Engineering a nanobody against a bacterial multi-ubiquitin domain-containing protein

A tryptophan lies on a strand of this target, a bacterial multi-ubiquitin domain-containing protein. Around it are two loops containing proline and a helix bearing two glutamates. The binder is a nanobody, numbered sequentially along its chain. Nothing here is tested at the bench: every structure and every effect on binding comes from a model.

Target sequence: MPKNHKFKIDNIGYEWPNQFITGKEVREVGPGIPESMDLFLKISGQPGKLVELDERIDLGQPGIEKFYTQESSSDAGNI

Starting nanobody: EVQLVESGGGLVQAGGSLRLSCAASGFTDSRNIRTWYRQAPGKEREWVAAIFSSGLTSYADSVKGRFTISRDNSKNTVYLQMNSLKPEDTAVYYCNVLYVVSPGKYPEYWGQGTQVTVSS

The two are predicted to dock like this:
């Protein structure tokens, strides 16, 4: 069996063959995360951090809990 | 079911090039990630490259800049162009699909692969 790294997006599990994954790759590994959604990473003991498209995430780092999405805002308003 | 057939391997001198092909059939979902892995004697199978249905590509650090993955959707075929080959690239090369039907499911297929041998 290949050595894949496991992670979650919005509580759904996925696998990726590389230790490192970019934000754009995370957005495309499942059914697709639309541009209207921001992508965040939750690491134990830290507030969630926005993941940029070209940011490389080390899936082997300790404490990774999940990725999750939230609707982006192009304005100052909140719904 | 998905079926994958690798071809294009051979014997080549260091510094040379080869182009591998992976013909596929049985896809019913256009959302897939086509991948190449390789396995050298006595080593675990390792990932080499991936291409998403969007055309996004990803490479293992050991091959980045030397290998190029591409796809021809009209033939349902994926290619791996391998340039500047080194003896450490010697391996059986396998293609696979990281196919999202539901989370955690993977194709059961590993074909016989195609042998790449790089002599010094």
């Amino acid at each position: 069996m290949p050595k894949n790294h496991k992670f979650k997006i919005d509580n759904i599990g996925y696998e990726w063959p590389n230790q490192f994954i970019t934000g754009k790759e995370v957005r495309e590994v499942g059914p697709g995360i639309p541009e209207s959604m921001d992508l965040f990473l939750k690491i134990s003991g830290q507030p969630g951090k926005l993941v940029e498209l070209d940011e490389r995430i080390d899936l082997g780092q300790p404490g990774i809990e999940k990725f999750y999405t939230q609707e982006s805002s192009s304005d100052a308003g909140n719904i | 079911e998905v079926q994958l057939v690798e071809s294009g391997g051979g014997l080549v001198q260091a510094g040379g090039s080869l182009r591998l092909s992976c013909a596929a059939s049985g896809f019913t979902d256009s959302r897939n990630i086509r991948t190449w892995y390789r396995q050298a004697p006595g080593k675990e199978r390792e990932w080499v490259a991936a291409i998403f249905s969007s055309g996004l590509t990803s490479y293992a650090d050991s091959v980045k800049g030397r290998f190029t993955i591409s796809r021809d959707n009209s033939k349902n075929t994926v290619y791996l162009q391998m340039n500047s080959l080194k003896p450490e690239d010697t391996a059986v090369y396998y293609c696979n699909v990281l196919y999202v039907v539901s989370p955690g499911k993977y194709p059961e297929y590993w074909g016989q692969g195609t042998q790449v041998t790089v002599s010094s």

In the starting complex, the nanobody's CDR2 covers that tryptophan, target W16, and the neighboring helix. CDR1 meets target V29 to P31, and CDR3 reaches target E15 and G30. The framework also takes part, touching target P2, P17 and N18. Each mutant below is made from the running best and compared with it, and all mutations are in the nanobody.

1. S58T adds a methyl group to a CDR2 serine that packs against target W16 and hydrogen-bonds to target E25. The predicted outcome for binding is a large decline. The model finds no reliable placement for the mutant. Threonine keeps the hydroxyl, so its branched shape may be too bulky here.

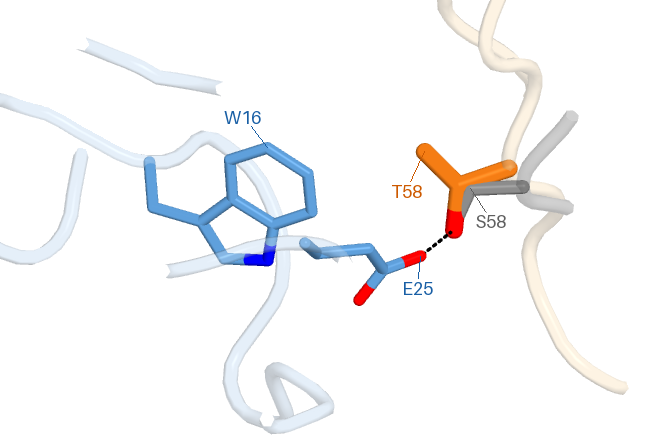
S58T beside target W16 and E25, with the old side chain gray, the new one orange and target residues blue. Only one of the repeated predictions is pictured each time, with dashes for its possible hydrogen bonds; a bond that most other predictions lack is treated as absent in the text.

2. F52E replaces a CDR2 ring lying against target W16, E25 and E28, while Y106H replaces a CDR3 ring lying against target E15. The pair appears, in the model, to impair binding severely, and the docking becomes uncertain. A carboxylate beside two target glutamates is a plausible cause, although the histidine may contribute.

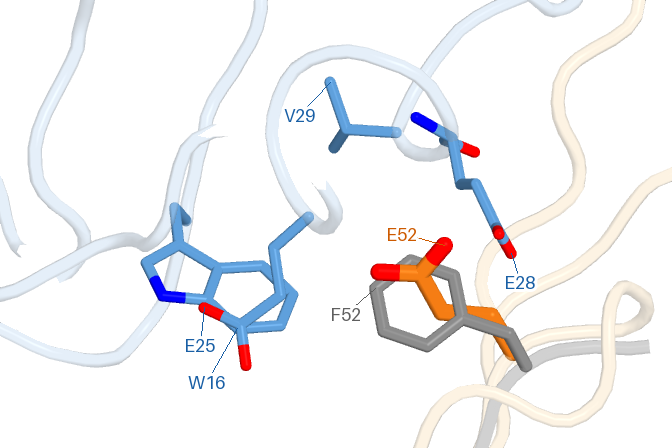
F52E, laid onto the earlier pose, with target W16, E25, E28 and V29.

3. S58R puts a long cation in place of the serine next to target W16 and E25. Relative to the running best, it greatly weakens the predicted association, leaving no dependable pose. Arginine could in principle pair with the glutamate, but there is probably too little room.

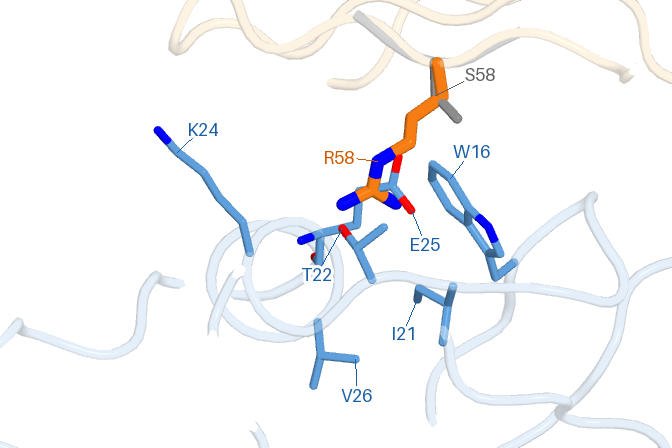
S58R, laid onto the earlier pose, among target W16, I21, T22, K24, E25 and V26.

4. F52L trims the ring that touches target W16, E25 and E28, and Y106F removes the hydroxyl from the ring on target E15. The predicted outcome is an improvement, and this mutant becomes the running best. L52 keeps target W16 and E28, while F106 spreads along target G13, Y14 and E15. Elsewhere, nanobody I33 gains target W16 and P17, R31 adds packing on target G30, and S58 slips off target W16. The less polar ring and smaller leucine may let the surfaces settle together, but neither can be credited separately.

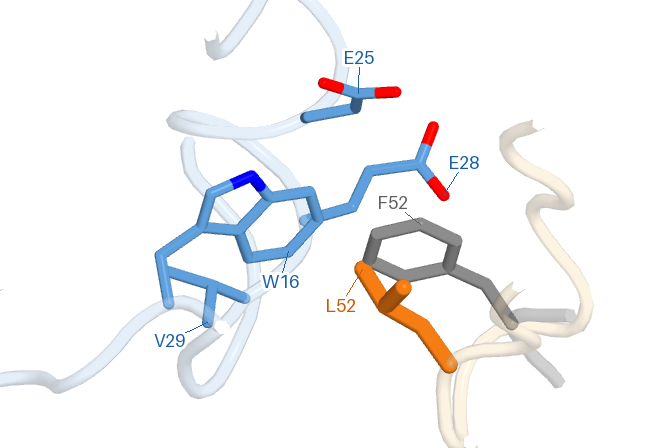
F52L with target W16, E25, E28 and V29.

5. E108I replaces a CDR3 glutamate that hydrogen-bonds to target N4. It appears to impair modelled binding sharply. The isoleucine makes no lasting contact with the target, suggesting that a polar bond has been surrendered with no packing in return.

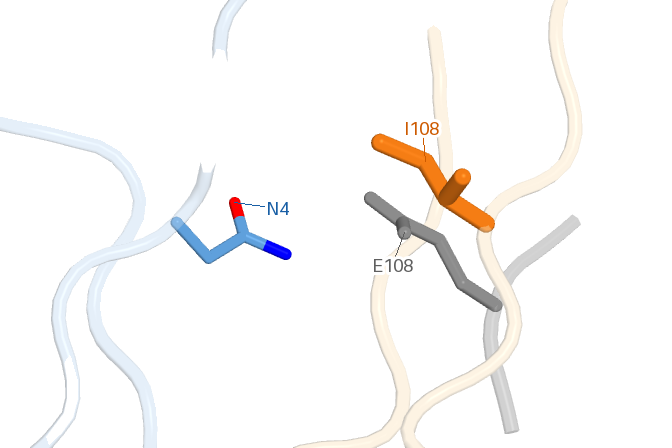
E108I with target N4.

6. R31K alters a CDR1 arginine that hydrogen-bonds to the backbone of target G30 and packs against G30 and P31. Relative to the running best, the predicted association weakens. Lysine preserves the charge and the bond but loses target P31. Nanobody S54 also stops packing on target E28, though V100 gains target Y14. Contact with the proline may matter more than charge.

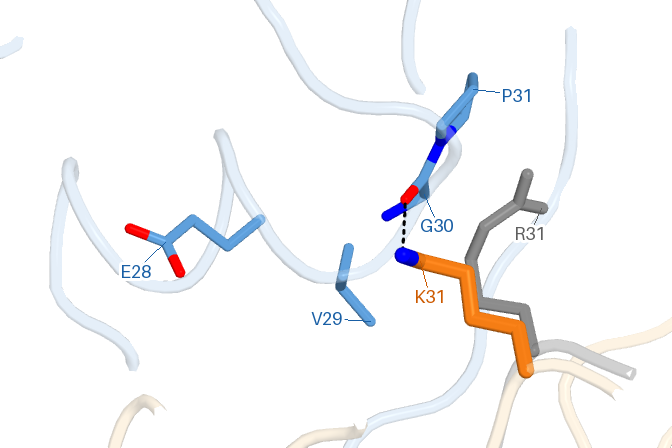
R31K with target E28, V29, G30 and P31.

7. R31I exchanges the same arginine, on target G30 and P31, for a branched hydrocarbon. The computed outcome is an improvement, and I31 is carried forward. Isoleucine packs against both residues without a hydrogen bond. This glycine-proline loop seems better served by a compact nonpolar partner than by a flexible charged one.

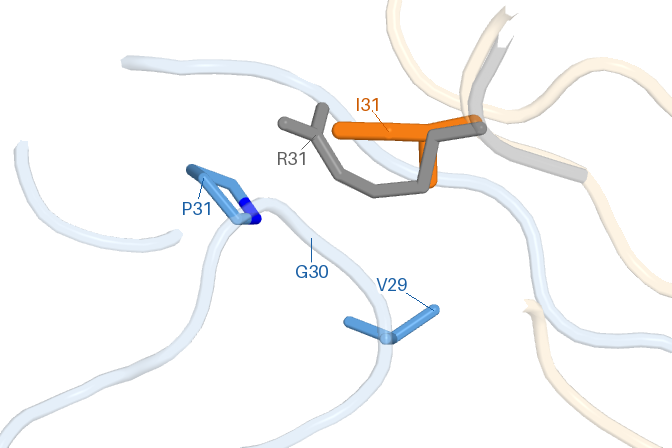
R31I with target V29, G30 and P31.

8. L56D introduces an acid where a CDR2 leucine rests on target K24, E25 and E28. The mutation appears to impair predicted binding badly, and no convincing complex emerges. Leucine probably covers the hydrocarbon stems of these charged side chains. Aspartate would cover less and bring its charge near two glutamates.

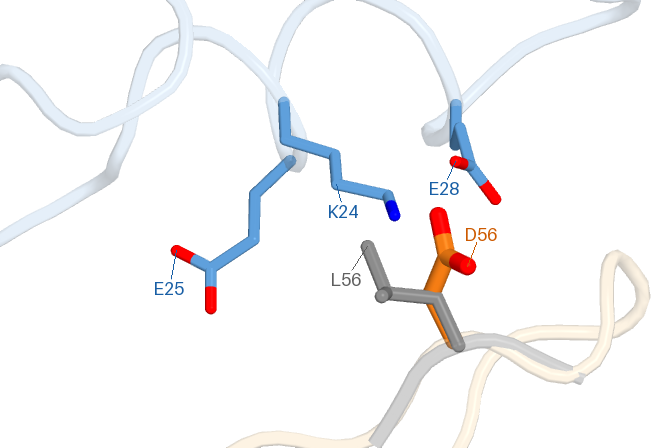
L56D, laid onto the earlier pose, with target K24, E25 and E28.

9. L52F restores the ring at a position touching target W16 and E28, and L56W enlarges the leucine on target K24, E25 and E28. Relative to the running best, the modelled association is much weaker, with no trustworthy pose. Since the starting design accommodates F52, crowding by the tryptophan, alone or with its neighbor, is the likelier explanation.

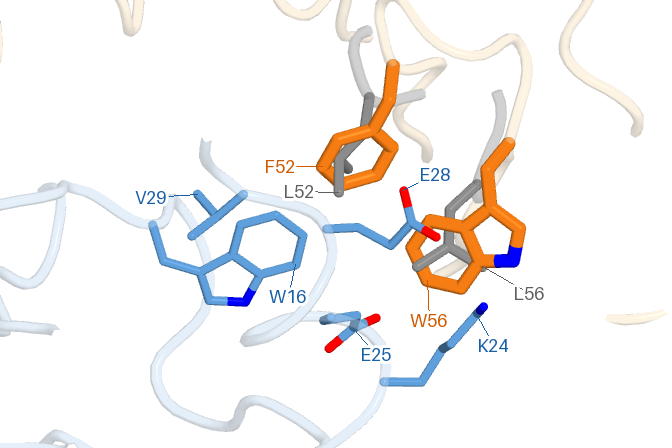
L52F and L56W with target W16, K24, E25, E28 and V29.

10. V100Q lengthens a CDR3 valine that only grazes target G13, Y14, E15 and V29. The predicted outcome is an improvement, and Q100 joins the running best. Glutamine packs on target Y14 and hydrogen-bonds to the backbone of target E15. Its reach and terminal amide apparently satisfy a strand backbone group that a valine side chain cannot.

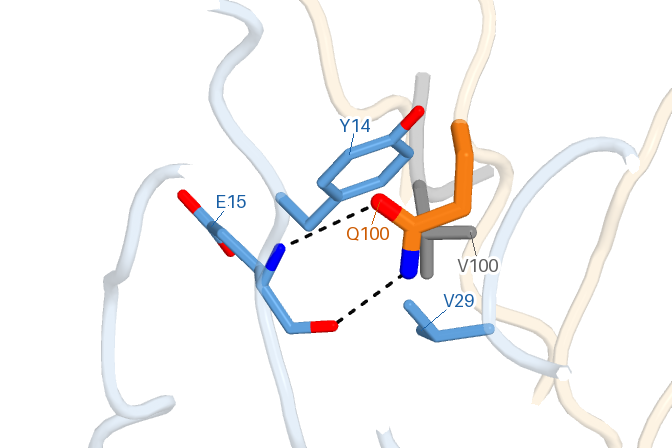
V100Q with target Y14, E15 and V29.

11. T35Y places a large ring at a CDR1 position that just brushes target P17. It appears to impair computed binding heavily, and the model cannot settle on a pose. Any gap beside the threonine is probably too small for tyrosine.

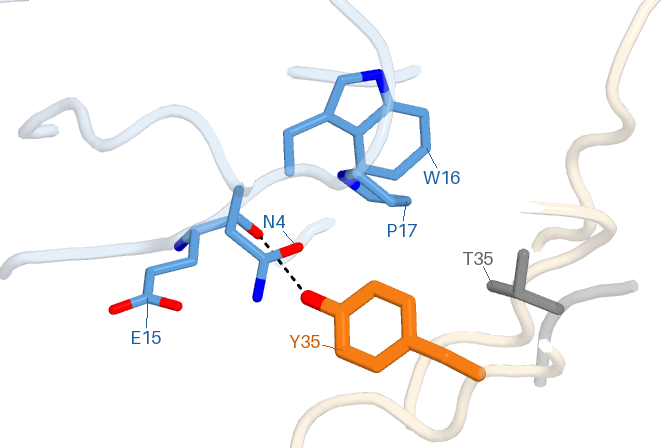
T35Y with target N4, E15, W16 and P17.

12. S58N substitutes an amide for the hydroxyl bonded to target E25. Relative to the running best, it weakens the predicted association greatly. The nanobody shifts position, and N58 holds no steady contact with the target. Threonine, arginine and asparagine differ in chemistry but are all larger than serine, which points to a size limit.

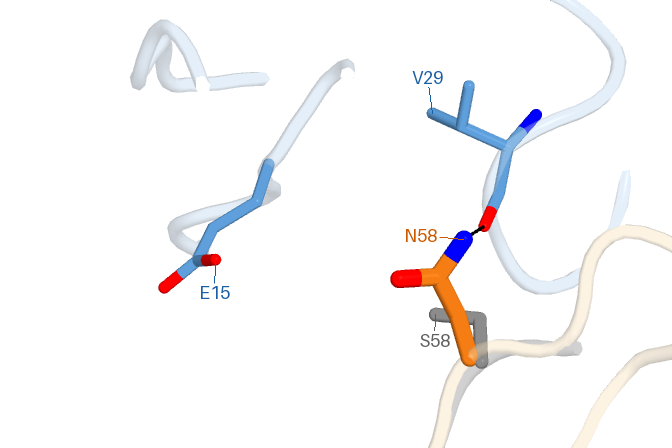
S58N with target E15 and V29, the earlier nanobody laid onto the mutant's pose.

13. R34M in CDR1 and S102A in CDR3 change two residues that have no persistent target contact. The modelled outcome is a decline. Neither new side chain engages the target. Nanobody S58 regains target W16, but I33 loses target P17, and Q100 loses both its packing and its hydrogen bond. The effect may be indirect, through loop shape, and cannot be assigned to either mutation.

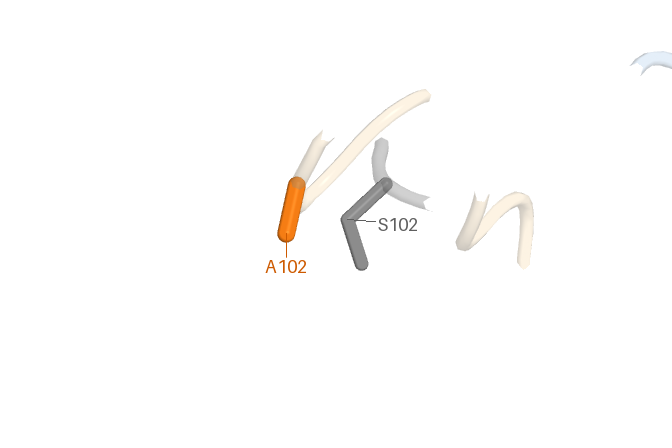
S102A, with no target residue near enough to draw.

14. T35V swaps a hydroxyl for a methyl on the threonine skimming target P17. It appears to impair binding in the prediction. Valine does pack on the proline, nanobody Y37 gains target N4 and P17, and L52 gains target V29. However, I33 loses target P17, and the hydrogen bonds of Q100 and E108 disappear. The new contacts seem not to repay those losses.

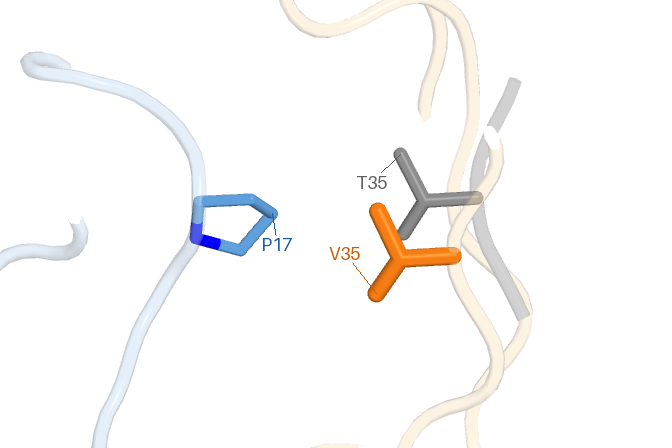
T35V with target P17.

15. I33W enlarges the CDR1 isoleucine seated on target W16 and P17. Relative to the running best, the computed association is far weaker. The indole lies against target E15 and V29 instead. Despite scattered gains by nanobody Y37, L52 and S58, I31 leaves target G30 and P31, and L98 leaves target E15. The bulky ring probably pushes CDR1 out of place.

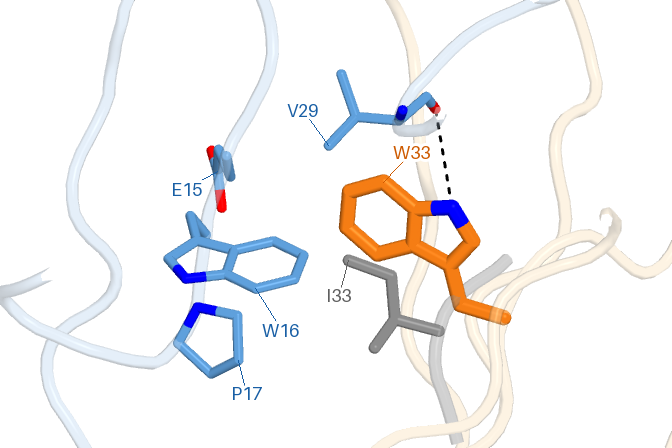
I33W with target E15, W16, P17 and V29.

16. Y99E changes a CDR3 tyrosine with no stable target contact, and F106T removes the ring covering target G13, Y14 and E15. The predicted outcome is a decline. E99 remains uninvolved, T106 hydrogen-bonds to target E15, and Q100 loses its backbone bond. One polar contact may be a poor substitute for broad packing, although Y99E could also disturb the loop.

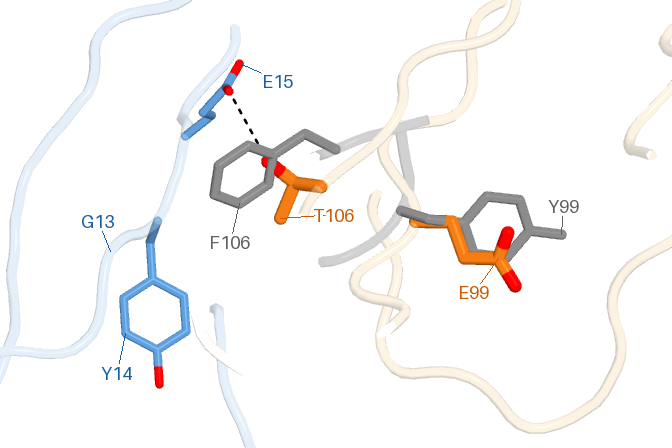
F106T and Y99E with target G13, Y14 and E15.

17. I31H replaces the isoleucine on target G30 and P31, and F106W enlarges the ring on target G13, Y14 and E15. Together they appear to impair predicted binding severely. H31 keeps both contacts, and W106 packs on target Y14 and E15 while bonding to the G13 backbone. Nanobody L98 and P103 gain target N4 and I12, respectively, but Q100 loses both its interactions and W110 leaves target P2. The larger ring may displace CDR3, though the histidine cannot be ruled out.

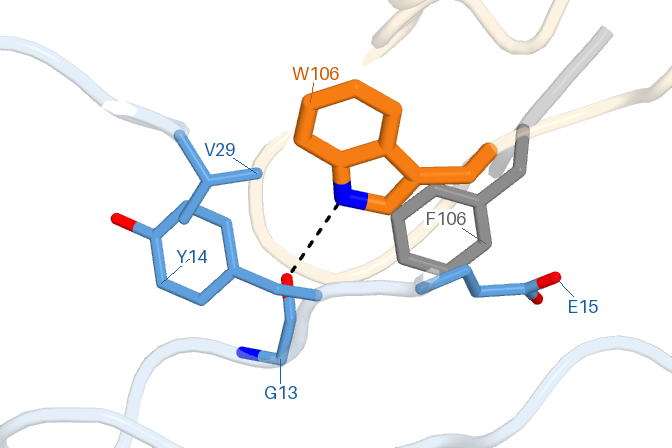
F106W with target G13, Y14, E15 and V29.

The best design overall is mutant 10, which carries R31I, F52L, V100Q and Y106F. It is predicted to bind far better than the starting nanobody, and its interface is modelled with confidence.

Final nanobody: EVQLVESGGGLVQAGGSLRLSCAASGFTDSINIRTWYRQAPGKEREWVAAILSSGLTSYADSVKGRFTISRDNSKNTVYLQMNSLKPEDTAVYYCNVLYQVSPGKFPEYWGQGTQVTVSS

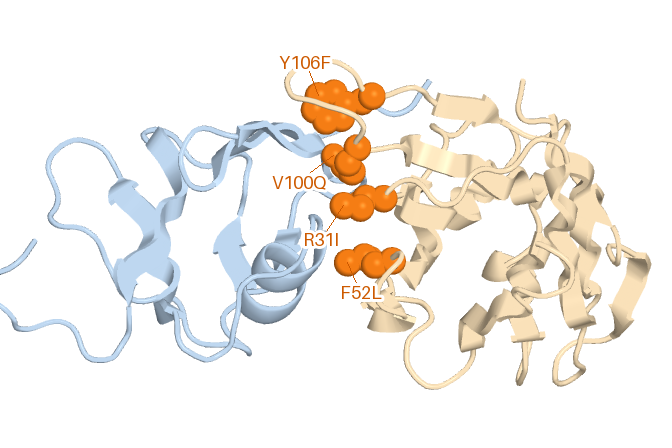
The final complex, with the target pale blue, the nanobody pale orange and the mutated side chains as orange spheres.

Against this target, the predictions favor medium-sized aliphatic side chains over the tryptophan, helix and proline loops. Nanobody I33 and L52 cover target W16, I31 meets target G30 and P31, and L56 lies along the helix. On the target strand from G13 to E15, they favor phenylalanine at nanobody position 106, supported by L98, with glutamine at 100 to bond to the backbone.

The favored design also keeps its polar anchors: nanobody S58 to target E25, S54 to target E28, E108 to target N4, and a salt bridge from D61 to target R56. Its framework residues Y37, R45, W47 and W110, never varied here, cover the target's N-terminus and P17 loop.

The predictions argue against anything larger than serine at nanobody position 58, acids facing the helix glutamates, and large rings at 33, 35 and probably 56. They also discourage changes that gain a local contact while dislodging Q100 or E108.